# A nanobody against the helical face of lactose-specific EIIA

The target was the lactose-specific EIIA component of the phosphotransferase system (PTS), a sugar uptake pathway, from Bacillota. The site was a mostly helical surface where hydrophobic side chains lay among acidic ones.

Target sequence: MTREELELTTIEIVAFAGDARSKYLGALEAANKGDFNKAEELIEEGNECIQEAHKTQTSMIQAEAAGEKIDVGFLVVHAQDHLMTVMLLRDLVKNFINLYKKCN

Starting nanobody (VHH) sequence: EVQLLESGGGEVQPGGSLRLSCAASGFTYKRPLMSWYRQAPGKQREWVSHILSETSIAYAESVKGRFTISRDNAKNTLYLQMSSLRAEDTAVYYCARRADIGPRITIVWGQGTLVTVKP

Here is the predicted structure of the unmutated complex.
Amino acid sequence: MTREELELTTIEIVAFAGDARSKYLGALEAANKGDFNKAEELIEEGNECIQEAHKTQTSMIQAEAAGEKIDVGFLVVHAQDHLMTVMLLRDLVKNFINLYKKCN
Amino acid sequence: EVQLLESGGGEVQPGGSLRLSCAASGFTYKRPLMSWYRQAPGKQREWVSHILSETSIAYAESVKGRFTISRDNAKNTLYLQMSSLRAEDTAVYYCARRADIGPRITIVWGQGTLVTVKP
Repeated sequence: MTREELELTTIEIVAFAGDARSKYLGALEAANKGDFNKAEELIEEGNECIQEAHKTQTSMIQAEAAGEKIDVGFLVVHAQDHLMTVMLLRDLVKNFINLYKKCN
Repeated sequence: EVQLLESGGGEVQPGGSLRLSCAASGFTYKRPLMSWYRQAPGKQREWVSHILSETSIAYAESVKGRFTISRDNAKNTLYLQMSSLRAEDTAVYYCARRADIGPRITIVWGQGTLVTVKP
């Protein structure tokens, strides 16, 4: 991969992961207010953002497997950190929603 | 045929302002991450700013507070509002996005628009 290809690819992962995080945090706010329909809509939007980030990560893995050199630097590590932390948030958001439902 | 076409470059005095535009055409996917890059004489092309959504905007440290990226999805147009311009901002400015087809790592570049900040 060229330097610019790597930069744009990793920035895209960070951007989609960031949008997913915003959607999941918004879903928790909606659930806290009792608006569970809005919370589910936001979770679905967040899931779509994570899917885009995963597709981009898969393309990097496939390029490396096909013999392209990928220079792993702090930008790539940063993108992975964003993706991994938002995947954890995704796994927890349903548990928080269920807890809010029990409190209503 | 996919195309990115930059416009709005020109000569400006230090402290002045310019608004760059990038018109996108021929793409199937309409809402990718969009970026501005620049290349000063004798230097590598460097990232300036990107936008995915209203919550996913970032700037290089050297332009923070002076440049504003925006997009108009209805017109498929990316913008860069530049203010408080300095001599160091002299460069050819390019917009970029990923291609629709093939690996997501493939970038489509515009032809560039020259910004000259006179000393």

All structures and binding effects here were computed, not measured. Numbering is sequential along each chain and follows no antibody scheme. Every mutation was made in the binder, and each design was built on and compared with the current lead, initially the starting nanobody.

In the starting model, the binder's CDR1 loop rested on target Leu8, Ile11 and Glu12, and CDR2 covered target Ala15, Phe16 and Asp19. CDR3 reached from this first helix to a neighbouring one, while the framework met target Arg3, Glu4 and Ile11.

## CDR3 and the adjoining loops

The Arg98→Ile + Arg104→Lys + Ile105→Leu design, set against the current lead, was a far weaker binder in the prediction. Binder Arg98 had formed salt bridges with target Glu12 and Glu52, Arg104 had also paired with target Glu52, and Ile105 had lain against target Met1 and Thr9. The variant could not be placed reliably. Losing the charge at position 98 was a plausible cause, although the mutations were not separated.

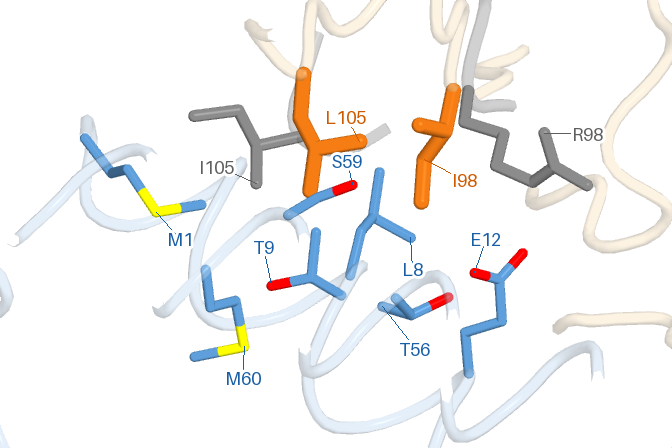
Ile105→Leu and Arg98→Ile, with old side chains in gray, new ones in orange, and target residues including Met1, Thr9 and Glu12 in blue. In every panel, a dashed line is a polar contact in that particular model; the text goes by what most predictions agree on, which may be fewer bonds.

My read on the prediction for Ser35→Asp was a probable large loss in affinity. Binder Ser35, at the end of CDR1, had only grazed target Leu8, and with aspartate no dependable complex emerged. A carboxylate so close to that hydrophobic surface may have been costly to bury.

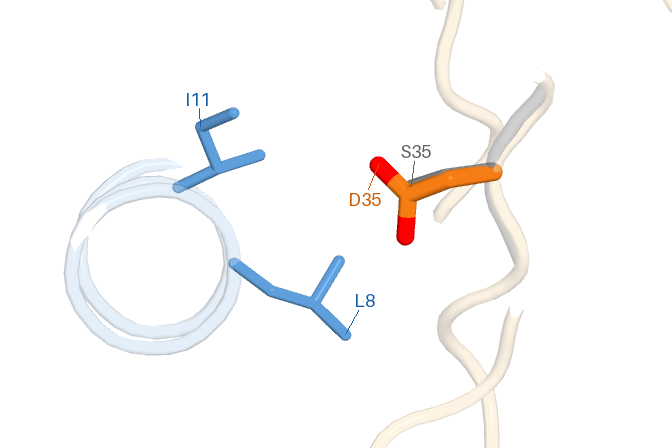
Ser35→Asp near target Leu8 and Ile11, with the variant laid onto the earlier design's pose.

With Arg104→Thr in CDR3, the modelled complex was about as stable as before. The arginine had paired with target Glu52 and touched Thr56, but also sat against the like-charged target Lys55. Threonine merely brushed target Ser59. Elsewhere, binder Arg98 and Ile105 gained contacts while Ser56 lost hydrogen bonds. The salt bridge from position 104 appeared dispensable, and the lead was unchanged.

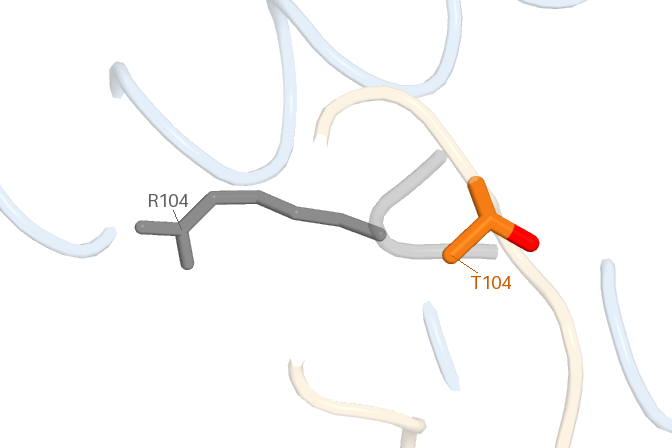
Arg104→Thr, with the old binder laid onto the new pose and no target residue close enough to draw.

All told, Tyr29→Phe + Ser56→Thr + Ile105→Leu was predicted to bind about as well as the lead. Binder position 29 lost a faint contact with target Phe16. Thr56 still met target Ala15 and hydrogen-bonded to Asp19, though its bond to the Ala15 backbone disappeared, as did binder Thr55's bond to Asp19. Leu105 kept target Met1 and exchanged Thr9 for Ser59 and Met60. These conservative mutations were not carried forward.

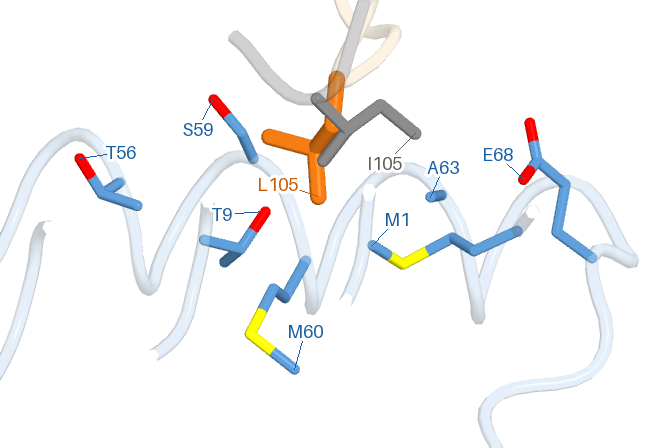
Ile105→Leu among target residues including Met1, Thr9, Ser59 and Met60.

## CDR2 and the target's first helix

Ser56→Asp, versus the current lead, was computed to bind far more weakly. The binder's serine had hydrogen-bonded to target Asp19 and the backbone of Ala15, whereas the variant had no trustworthy placement. The likely explanation was repulsion, since an acid now replaced a hydrogen-bond donor beside another acid.

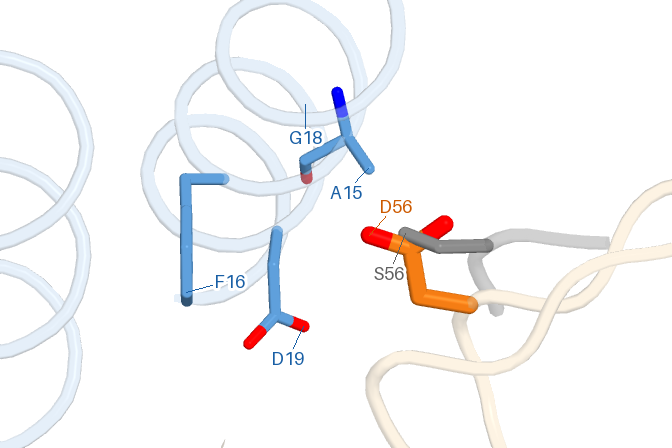
Ser56→Asp with target Ala15, Phe16, Gly18 and Asp19.

The His50→Met + Thr55→Tyr + Arg98→Tyr design was a much weaker predicted binder than the lead. Binder His50 had rested on target Ile11, Thr55 had hydrogen-bonded to target Asp19, and Arg98 had paired with target glutamates. No convincing complex remained. Either the lost charge or the added aromatic bulk could have been responsible.

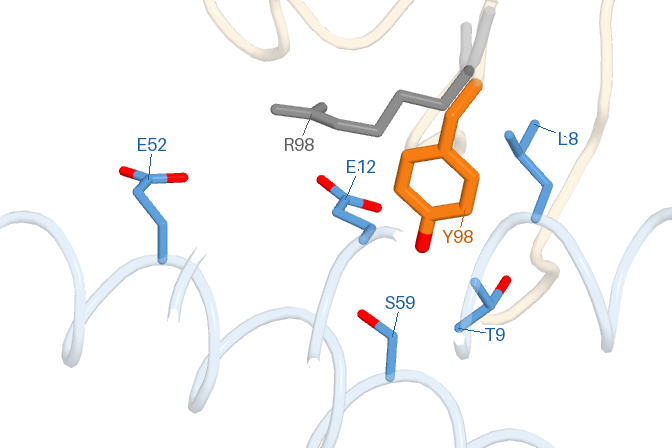
Arg98→Tyr with target Leu8, Thr9, Glu12, Glu52 and Ser59.

For Ser35→Ile + Ser56→Tyr + Ile107→Tyr, I read the calculation as a probable steep drop in affinity. In the lead, these binder positions had lain along the first helix: 35 near target Leu8, 56 at target Ala15 and Asp19, and 107 against target Glu4, Glu5 and Leu8. Every replacement was larger, so crowding was possible, but the variant's position was too uncertain to show where.

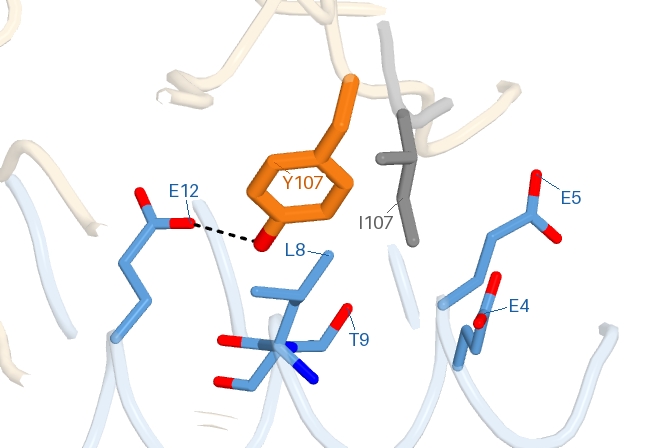
Ile107→Tyr with target residues including Glu4, Glu5 and Leu8.

Once the binder acquired Thr55→Ser + Ser56→Trp + Ala58→Ile, the complex was predicted to be more stable. Ser55 preserved the hydrogen bond to target Asp19. Trp56 gave up serine's hydrogen bonds and spread across target Ile11, Val14 and Ala15, a nonpolar patch suited to a broad indole ring. Position 58 made no lasting contact before or after. Binder Leu52 also gained contact with target Asp19, and Arg98 a hydrogen bond to target Thr56. All three mutations entered the current lead, with their individual shares unresolved by this comparison.

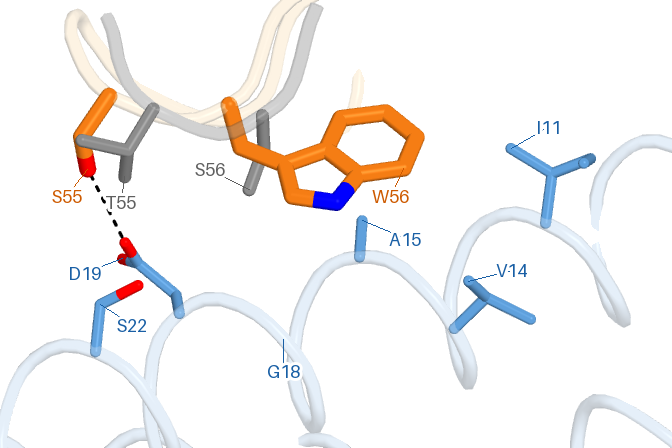
Ser56→Trp and Thr55→Ser with target residues including Ile11, Val14, Ala15 and Asp19.

## Around target Leu8 and Glu12

Overall, Arg98→Lys made no real difference to modelled binding. Lysine kept the salt bridge to target Glu12 and lay against that residue, but lacked arginine's hydrogen bond to target Thr56. Binder Ile105 also lost contact with target Thr9. This suggested that positive charge mattered more here than arginine's particular shape. The lead retained Arg98.

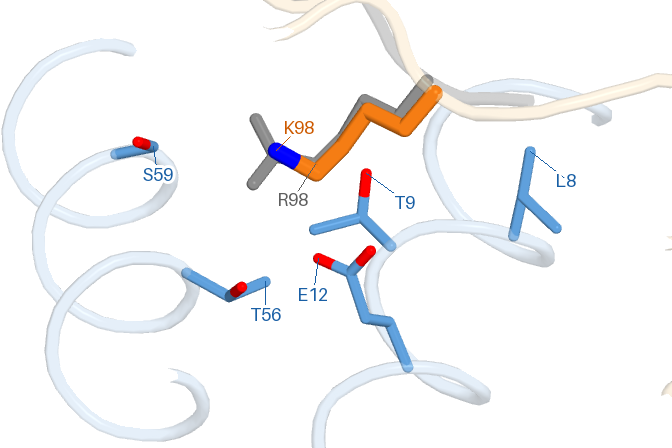
Arg98→Lys with target residues including Glu12 and Thr56.

Compared with the current lead, Tyr29→Phe + Arg31→Ile + Ile107→Thr was expected to bind far more weakly. The CDR1 positions lost only glancing contacts, 29 with target Glu52 and Lys55, and 31 with target Phe16. In CDR3, Thr107 still reached target Leu8 but no longer Glu4 or Glu5. Reduced packing by the smaller, polar side chain was a reasonable suspect, though the CDR1 mutations could not be excluded.

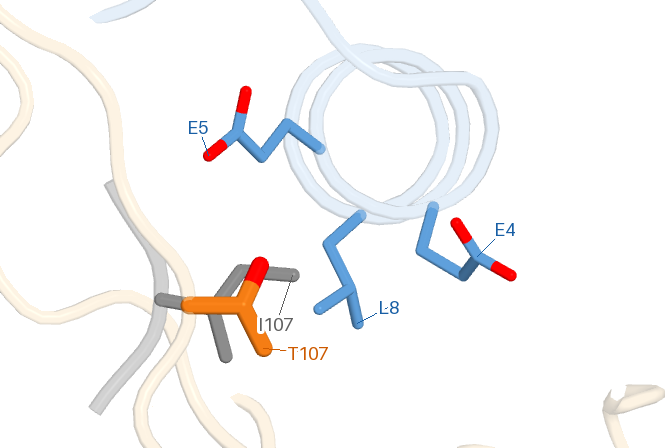
Ile107→Thr with target Glu4, Glu5 and Leu8.

The Trp56→Ser + Asp100→Glu + Ile107→Leu design, set against the lead, was computed to be a far weaker binder. Ser56 recovered a hydrogen bond to target Asp19 but left the nonpolar patch uncovered. Position 100 had no steady partner either way, and Leu107 kept isoleucine's contacts while adding a backbone hydrogen bond to target Glu5. Binder Tyr37, Arg104 and Ile105 gained contacts, but Arg45 lost its salt bridge to target Glu4 and Leu52 its contact with target Asp19. Removing the indole may have explained part of the decline.

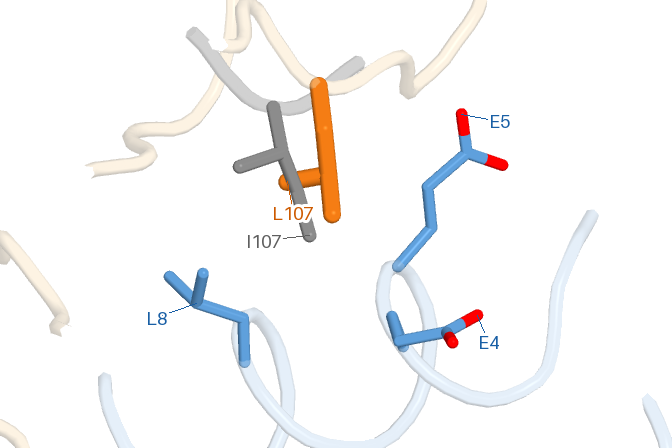
Ile107→Leu beside target Glu4, Glu5 and Leu8.

My reading of His50→Leu + Arg98→Val + Thr106→Asn was a large loss in predicted affinity. Binder His50 had contacted target Ile11, Arg98 had engaged target Glu12 and Thr56, and Thr106 had skimmed target Glu5. The variant found no well-defined binding position. This again fitted a need for positive charge at position 98, without isolating it.

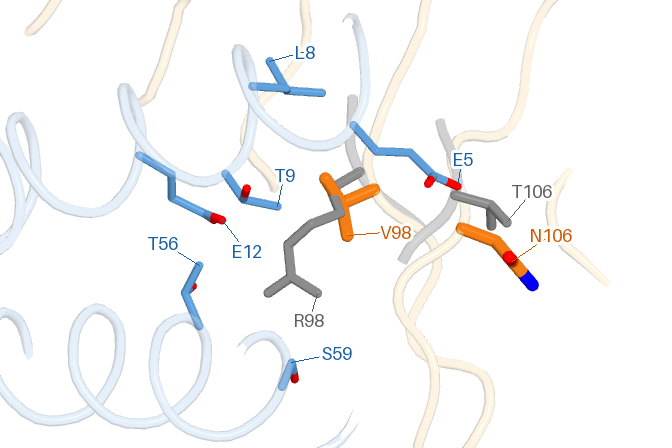
Arg98→Val and Thr106→Asn with target residues including Glu5, Glu12 and Thr56.

## The rim of the interface

With Tyr29→Val in CDR1, the computed complex became more stable. Tyrosine had only brushed target Glu52 and Lys55, and valine made no persistent contact, so local interactions did not explain the gain. Farther away, binder Asp100 gained a hydrogen bond to target Ser59 and Pro103 reached target Ala66, while binder Leu33 and Ile105 lost target Leu8 and Thr9, respectively. The smaller residue may have let CDR3 settle differently. Val29 was carried forward.

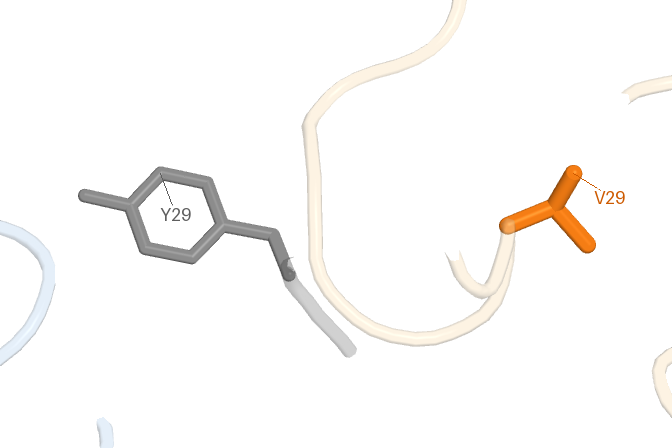
Tyr29→Val, with the old binder laid onto the new pose and no target residue near enough to show.

All told, Pro103→Arg was predicted to bind the target more strongly. This CDR3 proline had touched target Ala66. Arginine lay against both Ala65 and Ala66, and its backbone hydrogen-bonded to that of target Ala63. Binder Arg98 also gained contact with target Leu8. Proline restricts the backbone and lacks an amide hydrogen, so the benefit may have come from freeing the main chain, especially as Arg103 formed no salt bridge. This design became the current lead.

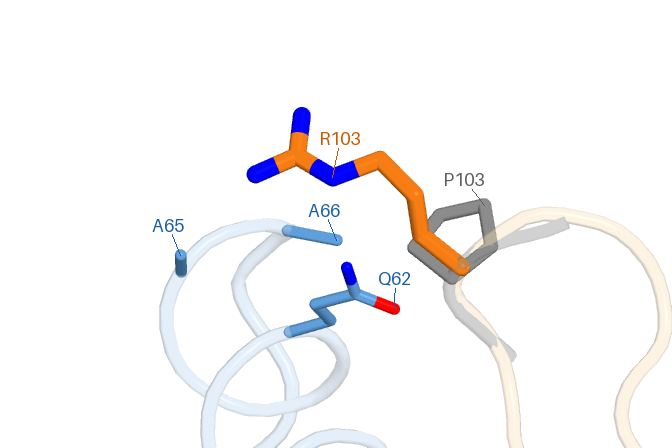
Pro103→Arg with target Gln62, Ala65 and Ala66.

The Glu54→Ala design and the current lead bound about equally in the model. Neither side chain at this CDR2 position held a contact with the target, which probably explained why removing a negative charge brought no benefit despite the acidic site. Glu54 stayed.

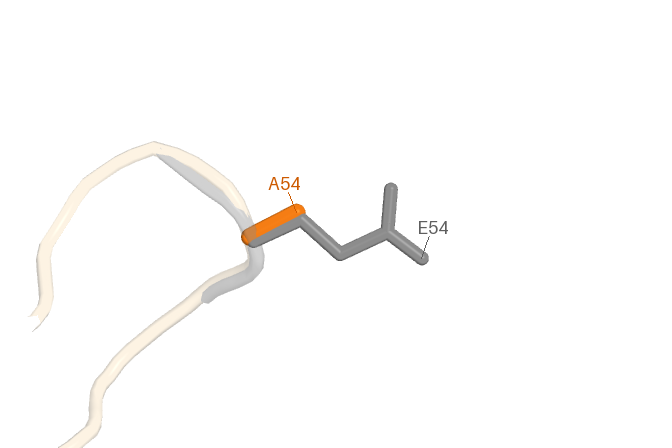
Glu54→Ala, with no target residue close enough to draw.

## The central patch and its surrounding loops

The Leu33→Tyr + Arg98→Asn + Arg103→Tyr design was predicted to be a much weaker binder than the lead. Binder Leu33 had fitted against target Ile11 and Glu12, Arg98 had paired with that same Glu12, and Arg103 had met target Ala63, Ala65 and Ala66. No reliable arrangement was found for the variant. Lost positive charge and crowding at position 33 were both plausible causes.

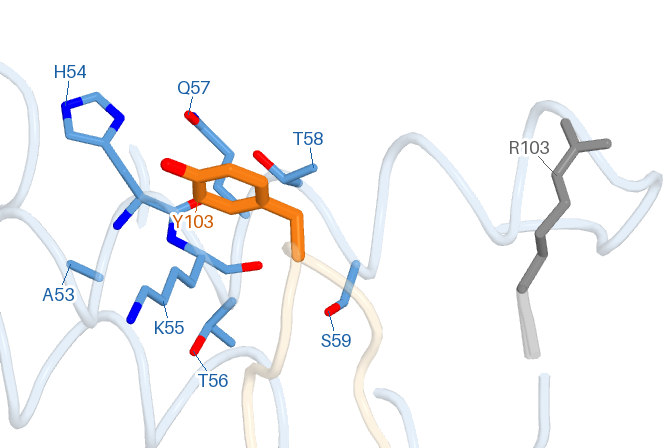
Arg103→Tyr near target Ala53 through Ser59, with the variant laid onto the earlier design's pose.

I took the prediction for Leu52→Arg + Trp56→Lys + Thr106→Asn as a probable major loss of affinity. Binder Leu52 had covered target Ala15, Phe16 and Asp19, Trp56 had covered target Ile11, Val14 and Ala15, and Thr106 had scarcely reached target Glu5. The variant could not be positioned with confidence. Charged groups probably suited this largely nonpolar stretch poorly, even with an acid nearby.

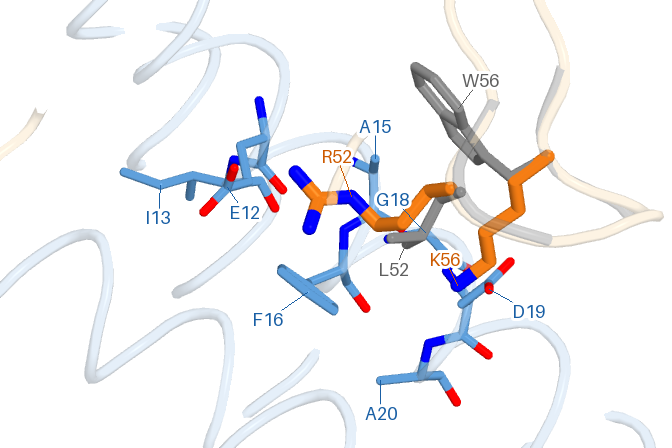
Trp56→Lys and Leu52→Arg near target residues including Ala15, Phe16 and Asp19, with the variant laid onto the earlier design's pose.

With Trp56→Ser alone, the modelled complex was less stable. The indole's packing against target Ile11, Val14 and Ala15 gave way to marginal contacts with Ala15 and Asp19. This reversion isolated position 56 and supported a contribution from tryptophan itself, most likely through hydrophobic coverage. The lead kept Trp56.

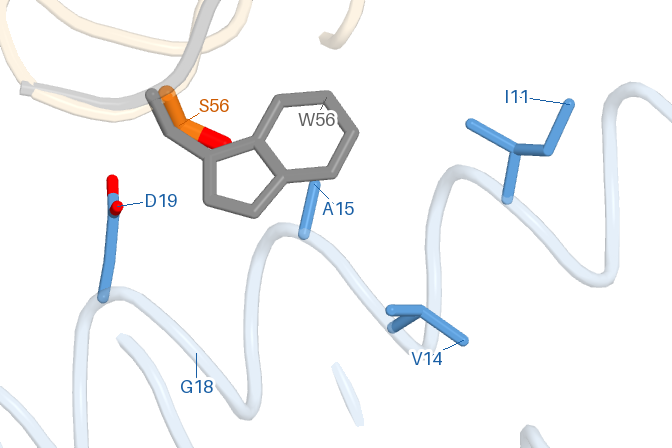
Trp56→Ser with target Ile11, Val14, Ala15, Gly18 and Asp19.

## The whole interface

The best design carried Tyr29→Val + Thr55→Ser + Ser56→Trp + Ala58→Ile + Pro103→Arg. It was predicted to bind far better than the starting nanobody, with a confidently modelled interface.

Final sequence: EVQLLESGGGEVQPGGSLRLSCAASGFTVKRPLMSWYRQAPGKQREWVSHILSESWIIYAESVKGRFTISRDNAKNTLYLQMSSLRAEDTAVYYCARRADIGRRITIVWGQGTLVTVKP

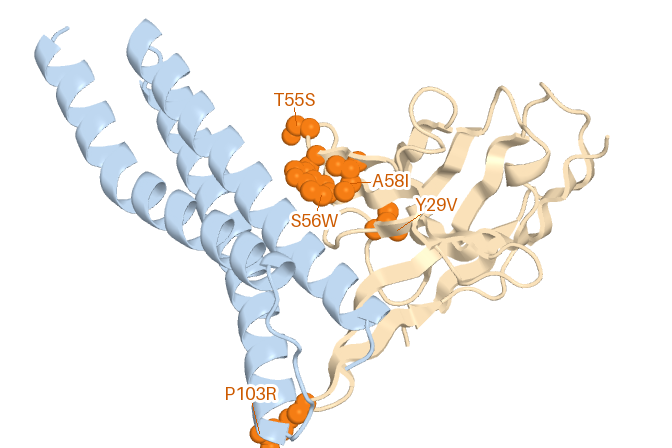
The whole final complex, with the target in pale blue, the binder in pale orange, and side chains that differ from the start as orange spheres.

The predictions favored hydrophobic coverage of the target's first helix: binder Trp56 over target Ile11, Val14 and Ala15, Leu52 over target Ala15 and Phe16, Leu33 and His50 at target Ile11, and Ile107 at target Glu4, Glu5 and Leu8. They also favored partners for the surrounding acids. Arginine or lysine at binder position 98 paired with target Glu12, while Arg45 paired with target Glu4 and Ser53 hydrogen-bonded to target Asp19, although those last two binder positions were never varied.

At the rim, the models preferred valine to tyrosine at binder position 29, and arginine, with its backbone hydrogen bond, to proline at 103. Binder Asp100 and Ile105 added contacts around target Ser59. Position 54 tolerated alanine, and Arg104, which finally paired with target Glu68, had tolerated threonine in the starting design.

The clearest things to avoid were aspartate at binder position 35 or 56 and a return to serine at 56. The predictions also disfavored every design with an uncharged residue at 98, positive charges at 52 and 56, or threonine or tyrosine at 107, though that evidence came only from combined mutations.